The target was a phage-related protein: MAQTRQILEANDNVTDTLREAMSHVPPHLAAGVAQKFTALFEMYEEGHDWKVPAQCNVEGDLEARRKFYALKVKQVRCYGWYYRGNFVISHYIYKKQQKLSKADTRAVQENYRAWLQTIGEENE

The starting binder was a nanobody, numbered sequentially along its chain: EVQLVESGGGLVEAGGSLRLSCVASGLIIKYLSMAWFRQVPGQEREFVSHITAKGGDTYYADSVKGRFTISRDNAKNAMYLQMNELKPDDTAVYYCAADLTFNALLIEPSDYMFWGQGTQVTVSS

A model of the two together, with the target as the first chain:
Amino acid sequence: MAQTRQILEANDNVTDTLREAMSHVPPHLAAGVAQKFTALFEMYEEGHDWKVPAQCNVEGDLEARRKFYALKVKQVRCYGWYYRGNFVISHYIYKKQQKLSKADTRAVQENYRAWLQTIGEENE
Amino acid sequence: EVQLVESGGGLVEAGGSLRLSCVASGLIIKYLSMAWFRQVPGQEREFVSHITAKGGDTYYADSVKGRFTISRDNAKNAMYLQMNELKPDDTAVYYCAADLTFNALLIEPSDYMFWGQGTQVTVSS
């Protein structure tokens, strides 16, 4: 089977959000969190789907008919969306509470709209 | 267990070459920003070179530009530093560093979460 999957970042700010999220991870767990994310990225790029809901789950709507998802490691969430077989990372958070906040949902939606402009597919 | 292990250091005459290796375990370096730093006793760690995740962009300190080449081999989970035209001023302990970031230029030691234990490079005249 051809392997065409990539993990992509929607914008240049993703790195800063990862740093913020990791700053809340207890130091003795940080290596394990990093290890699991690199393994999950490799799993996807090698053609294997993430397990639902343990590794990845639908978290909300980008717009009508389009969903966004969270890739999960401990309390760190990597939000993103699928696009032509790729997974596009919106941003990371450290999840302090069970429910996704409305502010977090809005941030994903804003990143998605901005990303659409960068790829020339605005309104799609 | 997460580890970064440097190798390839040693004693070399000025003008010579060395190739440093950094092999990772527990992490898949394809998805990491990685760097080389060096340190002379009594001084702070100095940035040498950086390579972004997924075989991306490379960056070099001015003092090594044109002489050193950073690269990675994702299949072997290893990063390399080819050092040519070595000078006595290149004498230092060289450290491998990594961080779970894709596209940032990371030139400060505080930018990196993971570190190797270092390999000594000594350049004699």
């Amino acid at each position: 089977m051809a392997q065409t999957r990539q993990i992509l970042e929607a914008n240049d700010n993703v790195t800063d959000t990862l740093r913020e999220a990791m700053s809340h991870v207890p130091p003795h767990l940080a290596a394990g969190v990093a290890q699991k994310f690199t393994a999950l990225f490799e799993m996807y790029e090698e053609g294997h789907d993430w397990k639902v809901p343990a590794q990845c789950n639908v978290e909300g709507d980008l717009e009508a008919r389009r969903k966004f998802y969270a890739l999960k490691v401990k309390q760190v969430r990597c939000y993103g969306w699928y696009y032509r077989g790729n997974f596009v990372i919106s941003h990371y958070i450290y999840k302090k509470q069970q429910k996704l906040s409305k502010a977090d949902t809005r941030a994903v939606q804003e990143n998605y709209r901005a990303w659409l402009q960068t790829i020339g597919e605005e309104n799609e | 267990e997460v580890q970064l292990v440097e190798s390839g250091g040693g004693l070399v005459e000025a003008g010579g070459s060395l190739r440093l290796s950094c092999v990772a375990s527990g992490l898949i370096i394809k998805y990491l920003s990685m760097a080389w730093f060096r340190q002379v006793p009594g001084q702070e760690r100095e940035f040498v070179s950086h390579i972004t995740a997924k075989g991306g962009d490379t960056y070099y300190a001015d003092s090594v530009k044109g002489r050193f080449t950073i690269s990675r081999d994702n299949a072997k989970n290893a990063m390399y530093l080819q050092m040519n035209e070595l000078k006595p001023d290149d004498t230092a302990v060289y450290y491998c560093a990594a961080d779970l970031t894709f596209n940032a230029l990371l030139i400060e030691p505080s930018d990196y979460m993971f570190w190797g234990q270092g390999t000594q490079v000594t350049v004699s005249s």

All structures and binding outcomes described here came from computation rather than measurement.

## Design 1

With K54N, N103L and M113F, the nanobody was predicted to bind far worse than the starting design. Originally, Lys54 in CDR2 had bonded to the target's Ile7 backbone and Glu45, while in CDR3 Asn103 had hydrogen-bonded to target Glu9 and Met113 had rested against target Met22. The variant could not be placed reliably, perhaps because those polar links were disrupted.

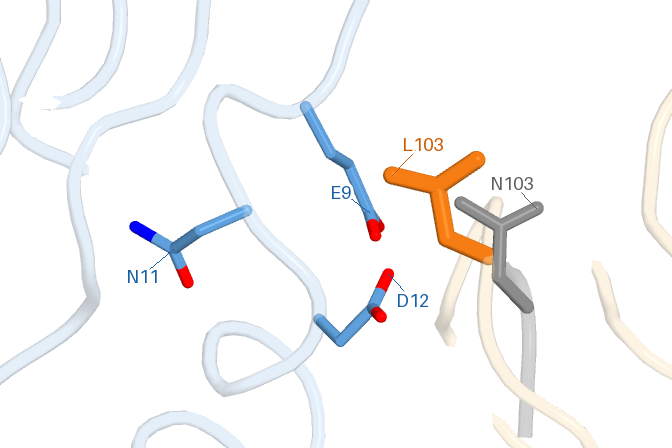
N103L near target Glu9, Asn11 and Asp12, with the old side chain gray, the new one orange and target residues blue. In every panel, a dashed line is a polar contact in that particular model; the discussion ignores those that don't recur across predictions.

## Design 2

The CDR1 replacements L27F and Y31D made predicted binding much worse. Leu27 had touched target Ala34 and Gln35, and Tyr31 had lain along the target's helical Thr38, Phe41, Glu42 and Glu45, hydrogen-bonding to both glutamates. No dependable arrangement emerged, but aspartate would probably cover less surface and repel those glutamates.

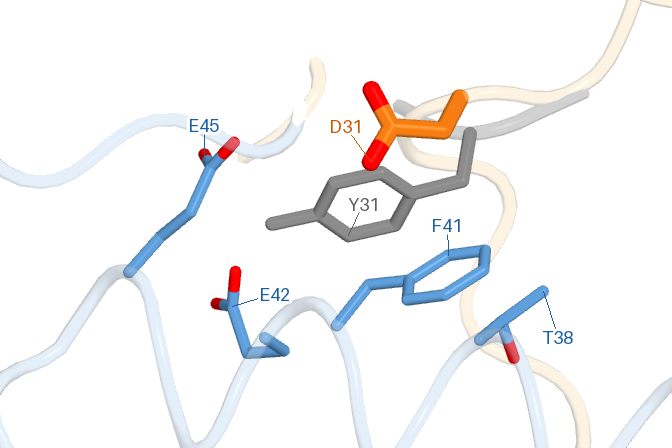
Y31D overlaid on the earlier pose, with target Thr38, Phe41, Glu42 and Glu45.

## Design 3

Combining L32Q and K54M gave a design predicted to bind far worse. Leu32 in CDR1 had contacted target Thr38, and an uncharged methionine could not reproduce the salt bridge from Lys54 to target Glu45. Either change may have mattered, as the new binding geometry was uncertain.

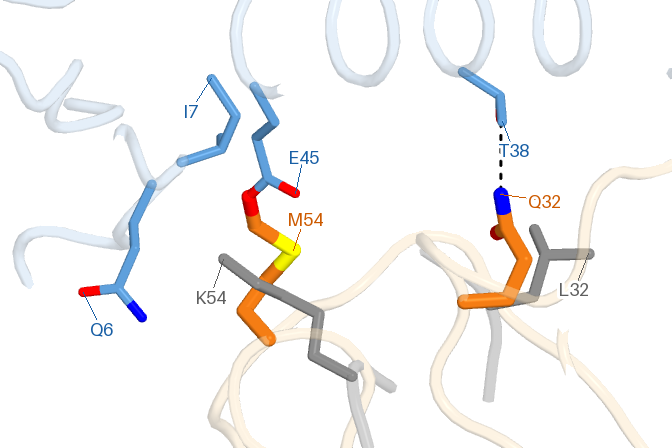
K54M and L32Q with target Gln6, Ile7, Thr38 and Glu45.

## Design 4

L100F, A104S and F114L, all in CDR3, left predicted binding about unchanged and were not kept. Phe100 retained leucine's contacts with target Leu18, Ala34 and Phe37 and added Thr38 and Phe41, while Ser104, like alanine, only grazed target Thr15. Leu114 lost the ring's hold on target Ala31 and Ala34, and binder Leu32, Asp111 and Met113 also lost packing. Gains and losses may have cancelled.

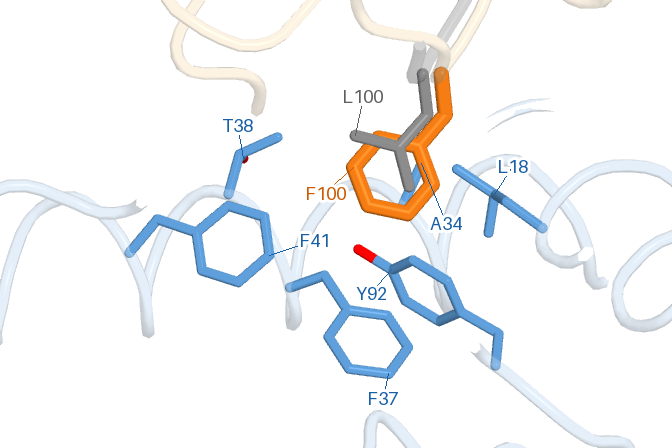
L100F among target Leu18, Ala34, Phe37, Thr38, Phe41 and Tyr92.

## Design 5

A design carrying G26K, D99S and L100V was predicted to bind much worse. Gly26 in CDR1 had only brushed target Gln35. In CDR3, serine removed the charge that paired Asp99 with target Arg19, and valine may have been too short to reach target Leu18 and Phe37. No trustworthy complex was available to check this.

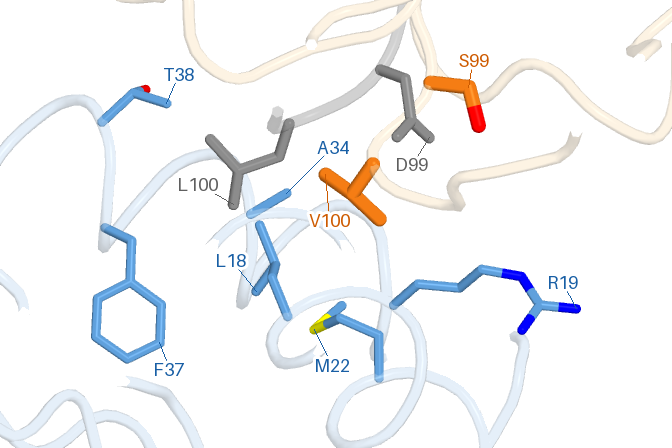
L100V and D99S with target Leu18, Arg19, Ala34 and Phe37.

## Design 6

Predicted binding was worse with K54R and F102R. Arg54 preserved lysine's bonds to the target. In CDR3, Arg102 gained a salt bridge to target Glu9 and a hydrogen bond to the target's Ile7 backbone, but lost phenylalanine's contact with target Phe41. The polar bonds may not have repaid the cost of bringing a charge into partly hydrophobic surroundings.

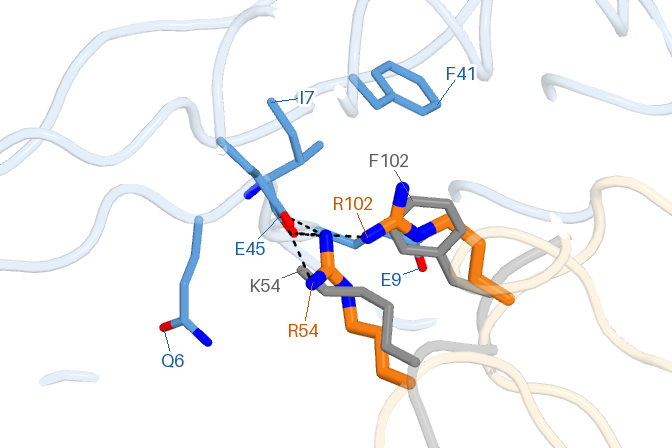
F102R and K54R with target Ile7, Glu9, Phe41 and Glu45.

## Design 7

With F102L, L105K and E108R in CDR3, the nanobody was predicted to bind better, and it replaced the start as the best design so far. Leu102 gave up target Phe41 but lay along the target strand from Ile7 to Glu9, and both it and binder Asn103 gained backbone hydrogen bonds to Glu9. Binder Leu100 exchanged target Ala34 for Phe41, and binder Thr101 hydrogen-bonded to target Thr15, although binder Leu32 and Asp111 lost packing. Positions 105 and 108 made no lasting contact before or after. A closer fit to the strand was a plausible cause, but no replacement was tested alone.

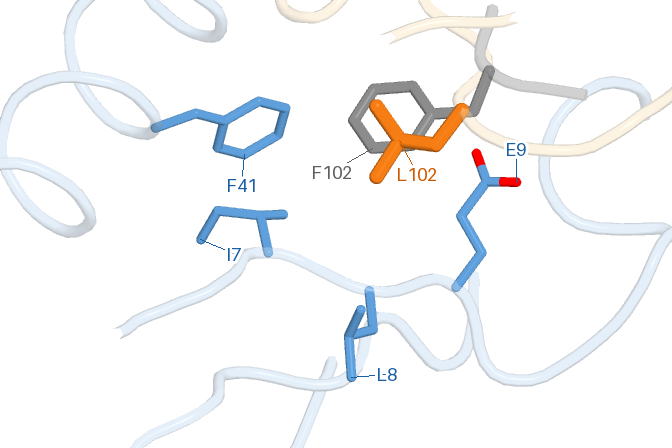
F102L beside target Ile7, Leu8, Glu9 and Phe41.

## Design 8

Adding D99M and I107T in CDR3 gave better predicted binding than design 7, and both were carried forward. By design 7, Asp99 no longer paired with target Arg19 and merely grazed target Thr15. Methionine settled against the target's Thr15, Leu18 and Arg19, and binder Thr101 gained a hydrogen bond to target Glu9. Position 107 remained out of contact, so trading an underused charge for flexible hydrophobic packing was the likelier contribution.

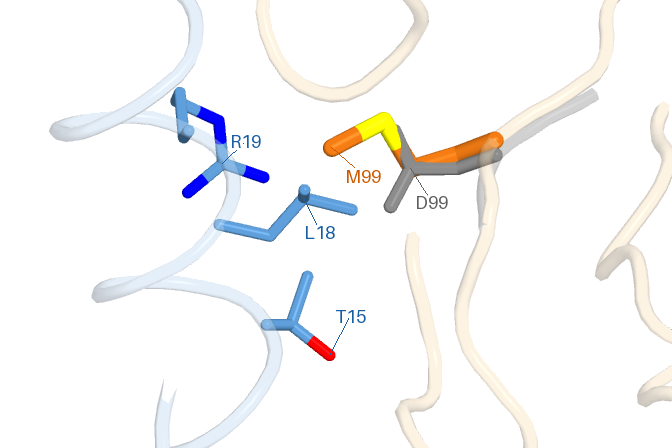
D99M with target Thr15, Leu18 and Arg19.

## Design 9

The combination of I28R, L102I and D111T was predicted to bind far worse than design 8. In CDR1, Arg28 paired with target Glu42 but lost isoleucine's packing and backbone hydrogen bond to target Thr38. Ile102, branched nearer its backbone than leucine, lost target Ile7 and Leu8, and Thr111 lost both of aspartate's bonds to target Arg19. A new salt bridge from binder Arg108 to target Asp16 apparently could not compensate.

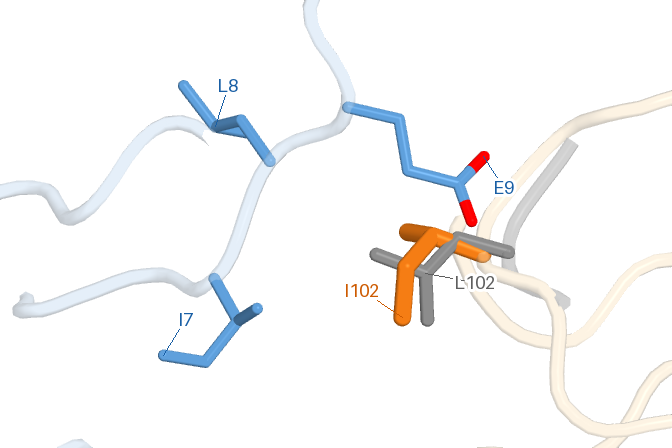
L102I beside target Ile7, Leu8 and Glu9.

## Design 10

G55D, M99S and K105V worsened predicted binding. The small, polar Ser99 made none of methionine's contacts with the target helix, while binder positions 55 and 105 stayed off the interface. Binder Asp111 also lost its backbone hydrogen bond to target Arg19, and binder Arg108 came close to that like-charged residue. Lost packing and repulsion may both have contributed.

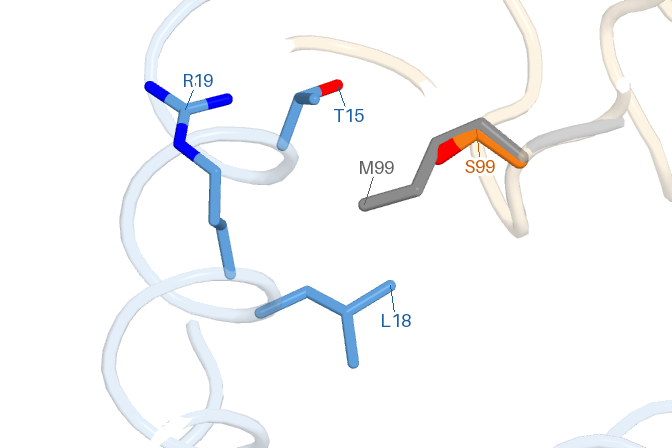
M99S with target Thr15, Leu18 and Arg19.

## Design 11

After K54I, M99F and K105A, the nanobody was predicted to bind much worse. Phe99 touched the same target residues as methionine, and position 105 still made no stable contact. Ile54, however, lost lysine's bonds to target Ile7 and Glu45, and binder Asn103 lost its backbone bond to target Glu9. This pointed more to position 54 than to 99.

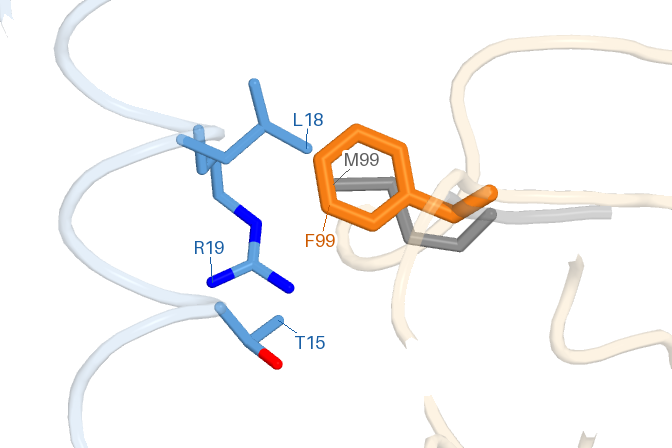
M99F with target Thr15, Leu18 and Arg19.

## Design 12

G26N, A104V and F114W together led to far worse predicted binding. Asn26 and Val104 turned marginal positions into contacts with target Gln35 and Asp12, respectively, whereas Trp114 kept target Ala34 but lost Ala31. Binder Leu27 and Leu100 lost packing, and the Ile28 backbone no longer bonded to target Thr38. The added bulk may have shifted the nanobody on the helix.

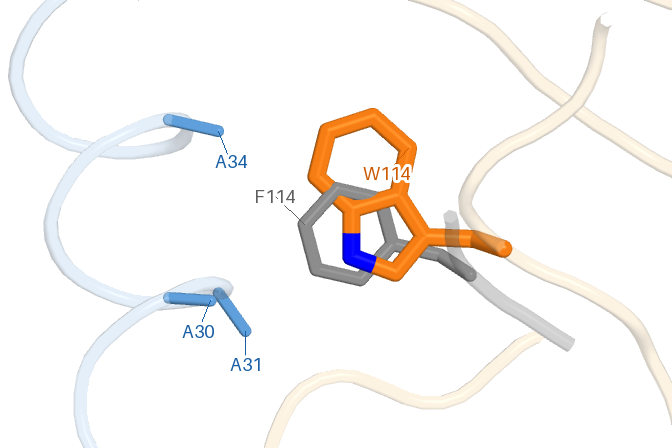
F114W near target Ala30, Ala31 and Ala34.

## Design 13

With L27Q and Y31R in CDR1, predicted binding was much worse than for the best design so far. The new contacts could not be assigned with confidence. Although arginine might complement target Glu42 and Glu45, it lacks the aromatic ring that had lain against target Thr38 and Phe41. As in design 2, the simultaneous loss of Leu27 obscured tyrosine's own contribution.

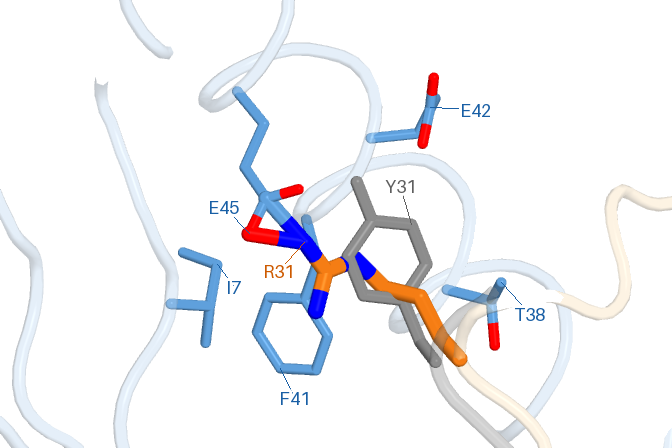
Y31R with target Thr38, Phe41, Glu42 and Glu45.

## Design 14

The K54F and F114Y variant was predicted to bind far worse. Tyr114 preserved the packing against target Ala31 and Ala34 and added a hydrogen bond to the Ala31 backbone. Phe54 made no lasting contact, so losing lysine's links to target Ile7 and Glu45 was the more probable cause.

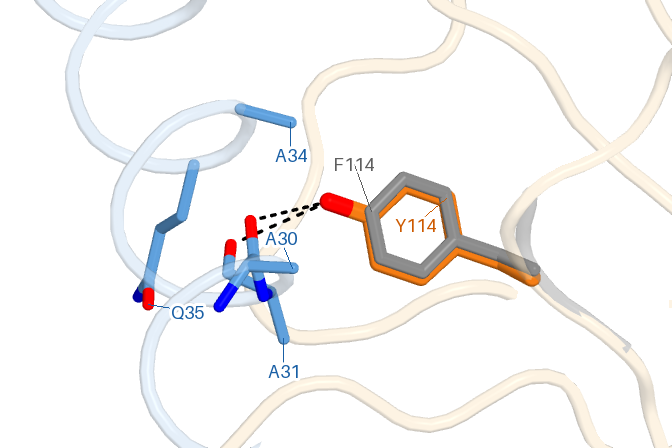
F114Y near target Ala30, Ala31, Ala34 and Gln35.

## Design 15

Introducing L102M and D111S into CDR3 made predicted binding much worse. Leu102 had fitted along the target strand, and Asp111 had formed a salt bridge with target Arg19 that serine could not supply. No convincing placement was found, and the two effects could not be separated.

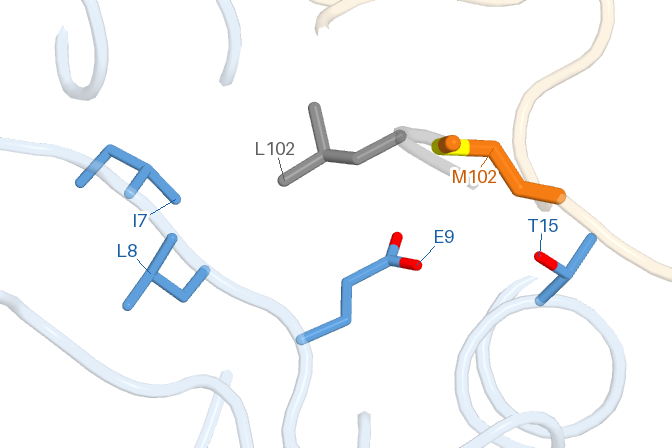
L102M overlaid on the earlier pose, with target Ile7, Leu8, Glu9 and Thr15.

## Design 16

D111K and F114H yielded a design predicted to bind far worse. Lys111 reached target Asp16, but set a positive charge beside target Arg19, aspartate's former partner. His114 only skimmed target Ala31 and Ala34, which phenylalanine had covered. Repulsion and poorer packing probably outweighed the new salt bridge.

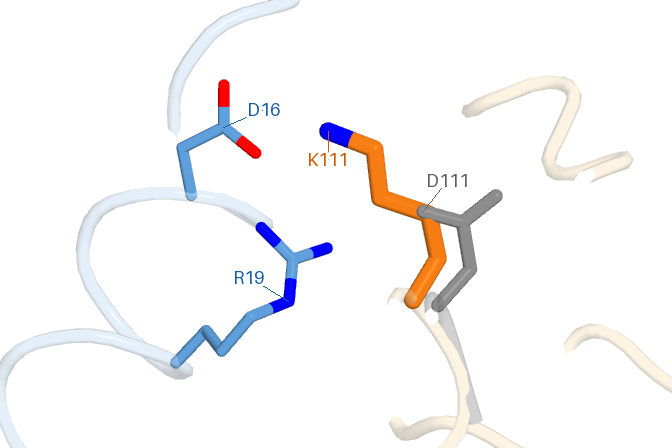
D111K with target Asp16 and Arg19.

## Design 17

With S33G in CDR1 and D57I in CDR2, the nanobody was predicted to bind better than design 8, and both replacements were kept. Neither position held the target before or after, and binder Thr101 lost its hydrogen bond to target Glu9. The contacts did not explain the gain.

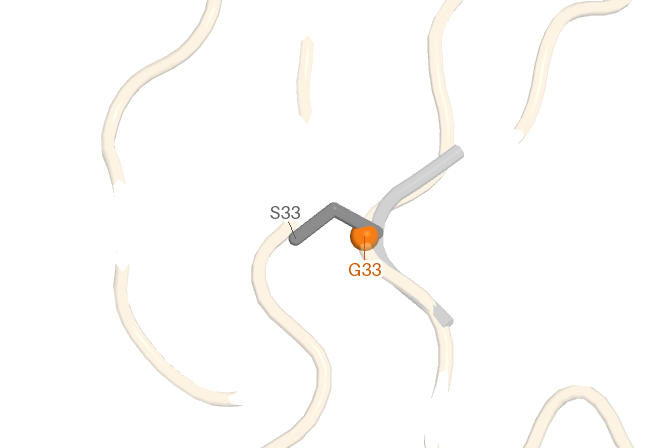
S33G, with no target residue near enough to be drawn.

## The final design

Design 17 was the best overall and was predicted to bind far better than the start, with a confidently modelled interface. It carried S33G, D57I, D99M, F102L, L105K, I107T and E108R.

Its sequence was: EVQLVESGGGLVEAGGSLRLSCVASGLIIKYLGMAWFRQVPGQEREFVSHITAKGGITYYADSVKGRFTISRDNAKNAMYLQMNELKPDDTAVYYCAAMLTLNAKLTRPSDYMFWGQGTQVTVSS

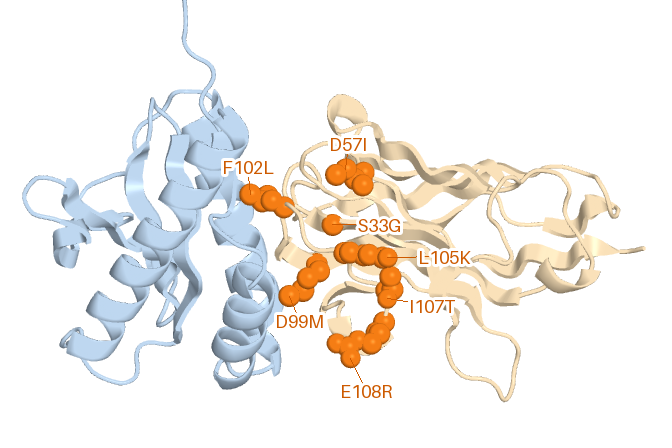
The whole final complex, with the target pale blue, the binder pale orange and side chains differing from the start as orange spheres.

## What the predictions favored

Along the target helix from Ala31 to Glu45, the predictions favored a binder with hydrophobic Leu27 and Ile28, an aromatic hydrogen-bond donor at Tyr31, and positive Lys30 and Lys54 facing the acidic end. Binder Phe114 covered the helix's alanines, although leucine was tolerated alongside L100F and A104S.

In CDR3, they favored nonpolar Met99 and Leu100 around target Leu18, Leu102 and Asn103 making backbone bonds to the target strand at Glu9, and negative Asp111 opposite target Arg19.

Because replacements always came in groups, individual preferences remained inferences. The predictions argued against removing the binder's charge at 54 or 111, putting serine at 99, or replacing Leu27 and Tyr31 together. New salt bridges gained at the expense of existing packing or backbone hydrogen bonds were also disfavored.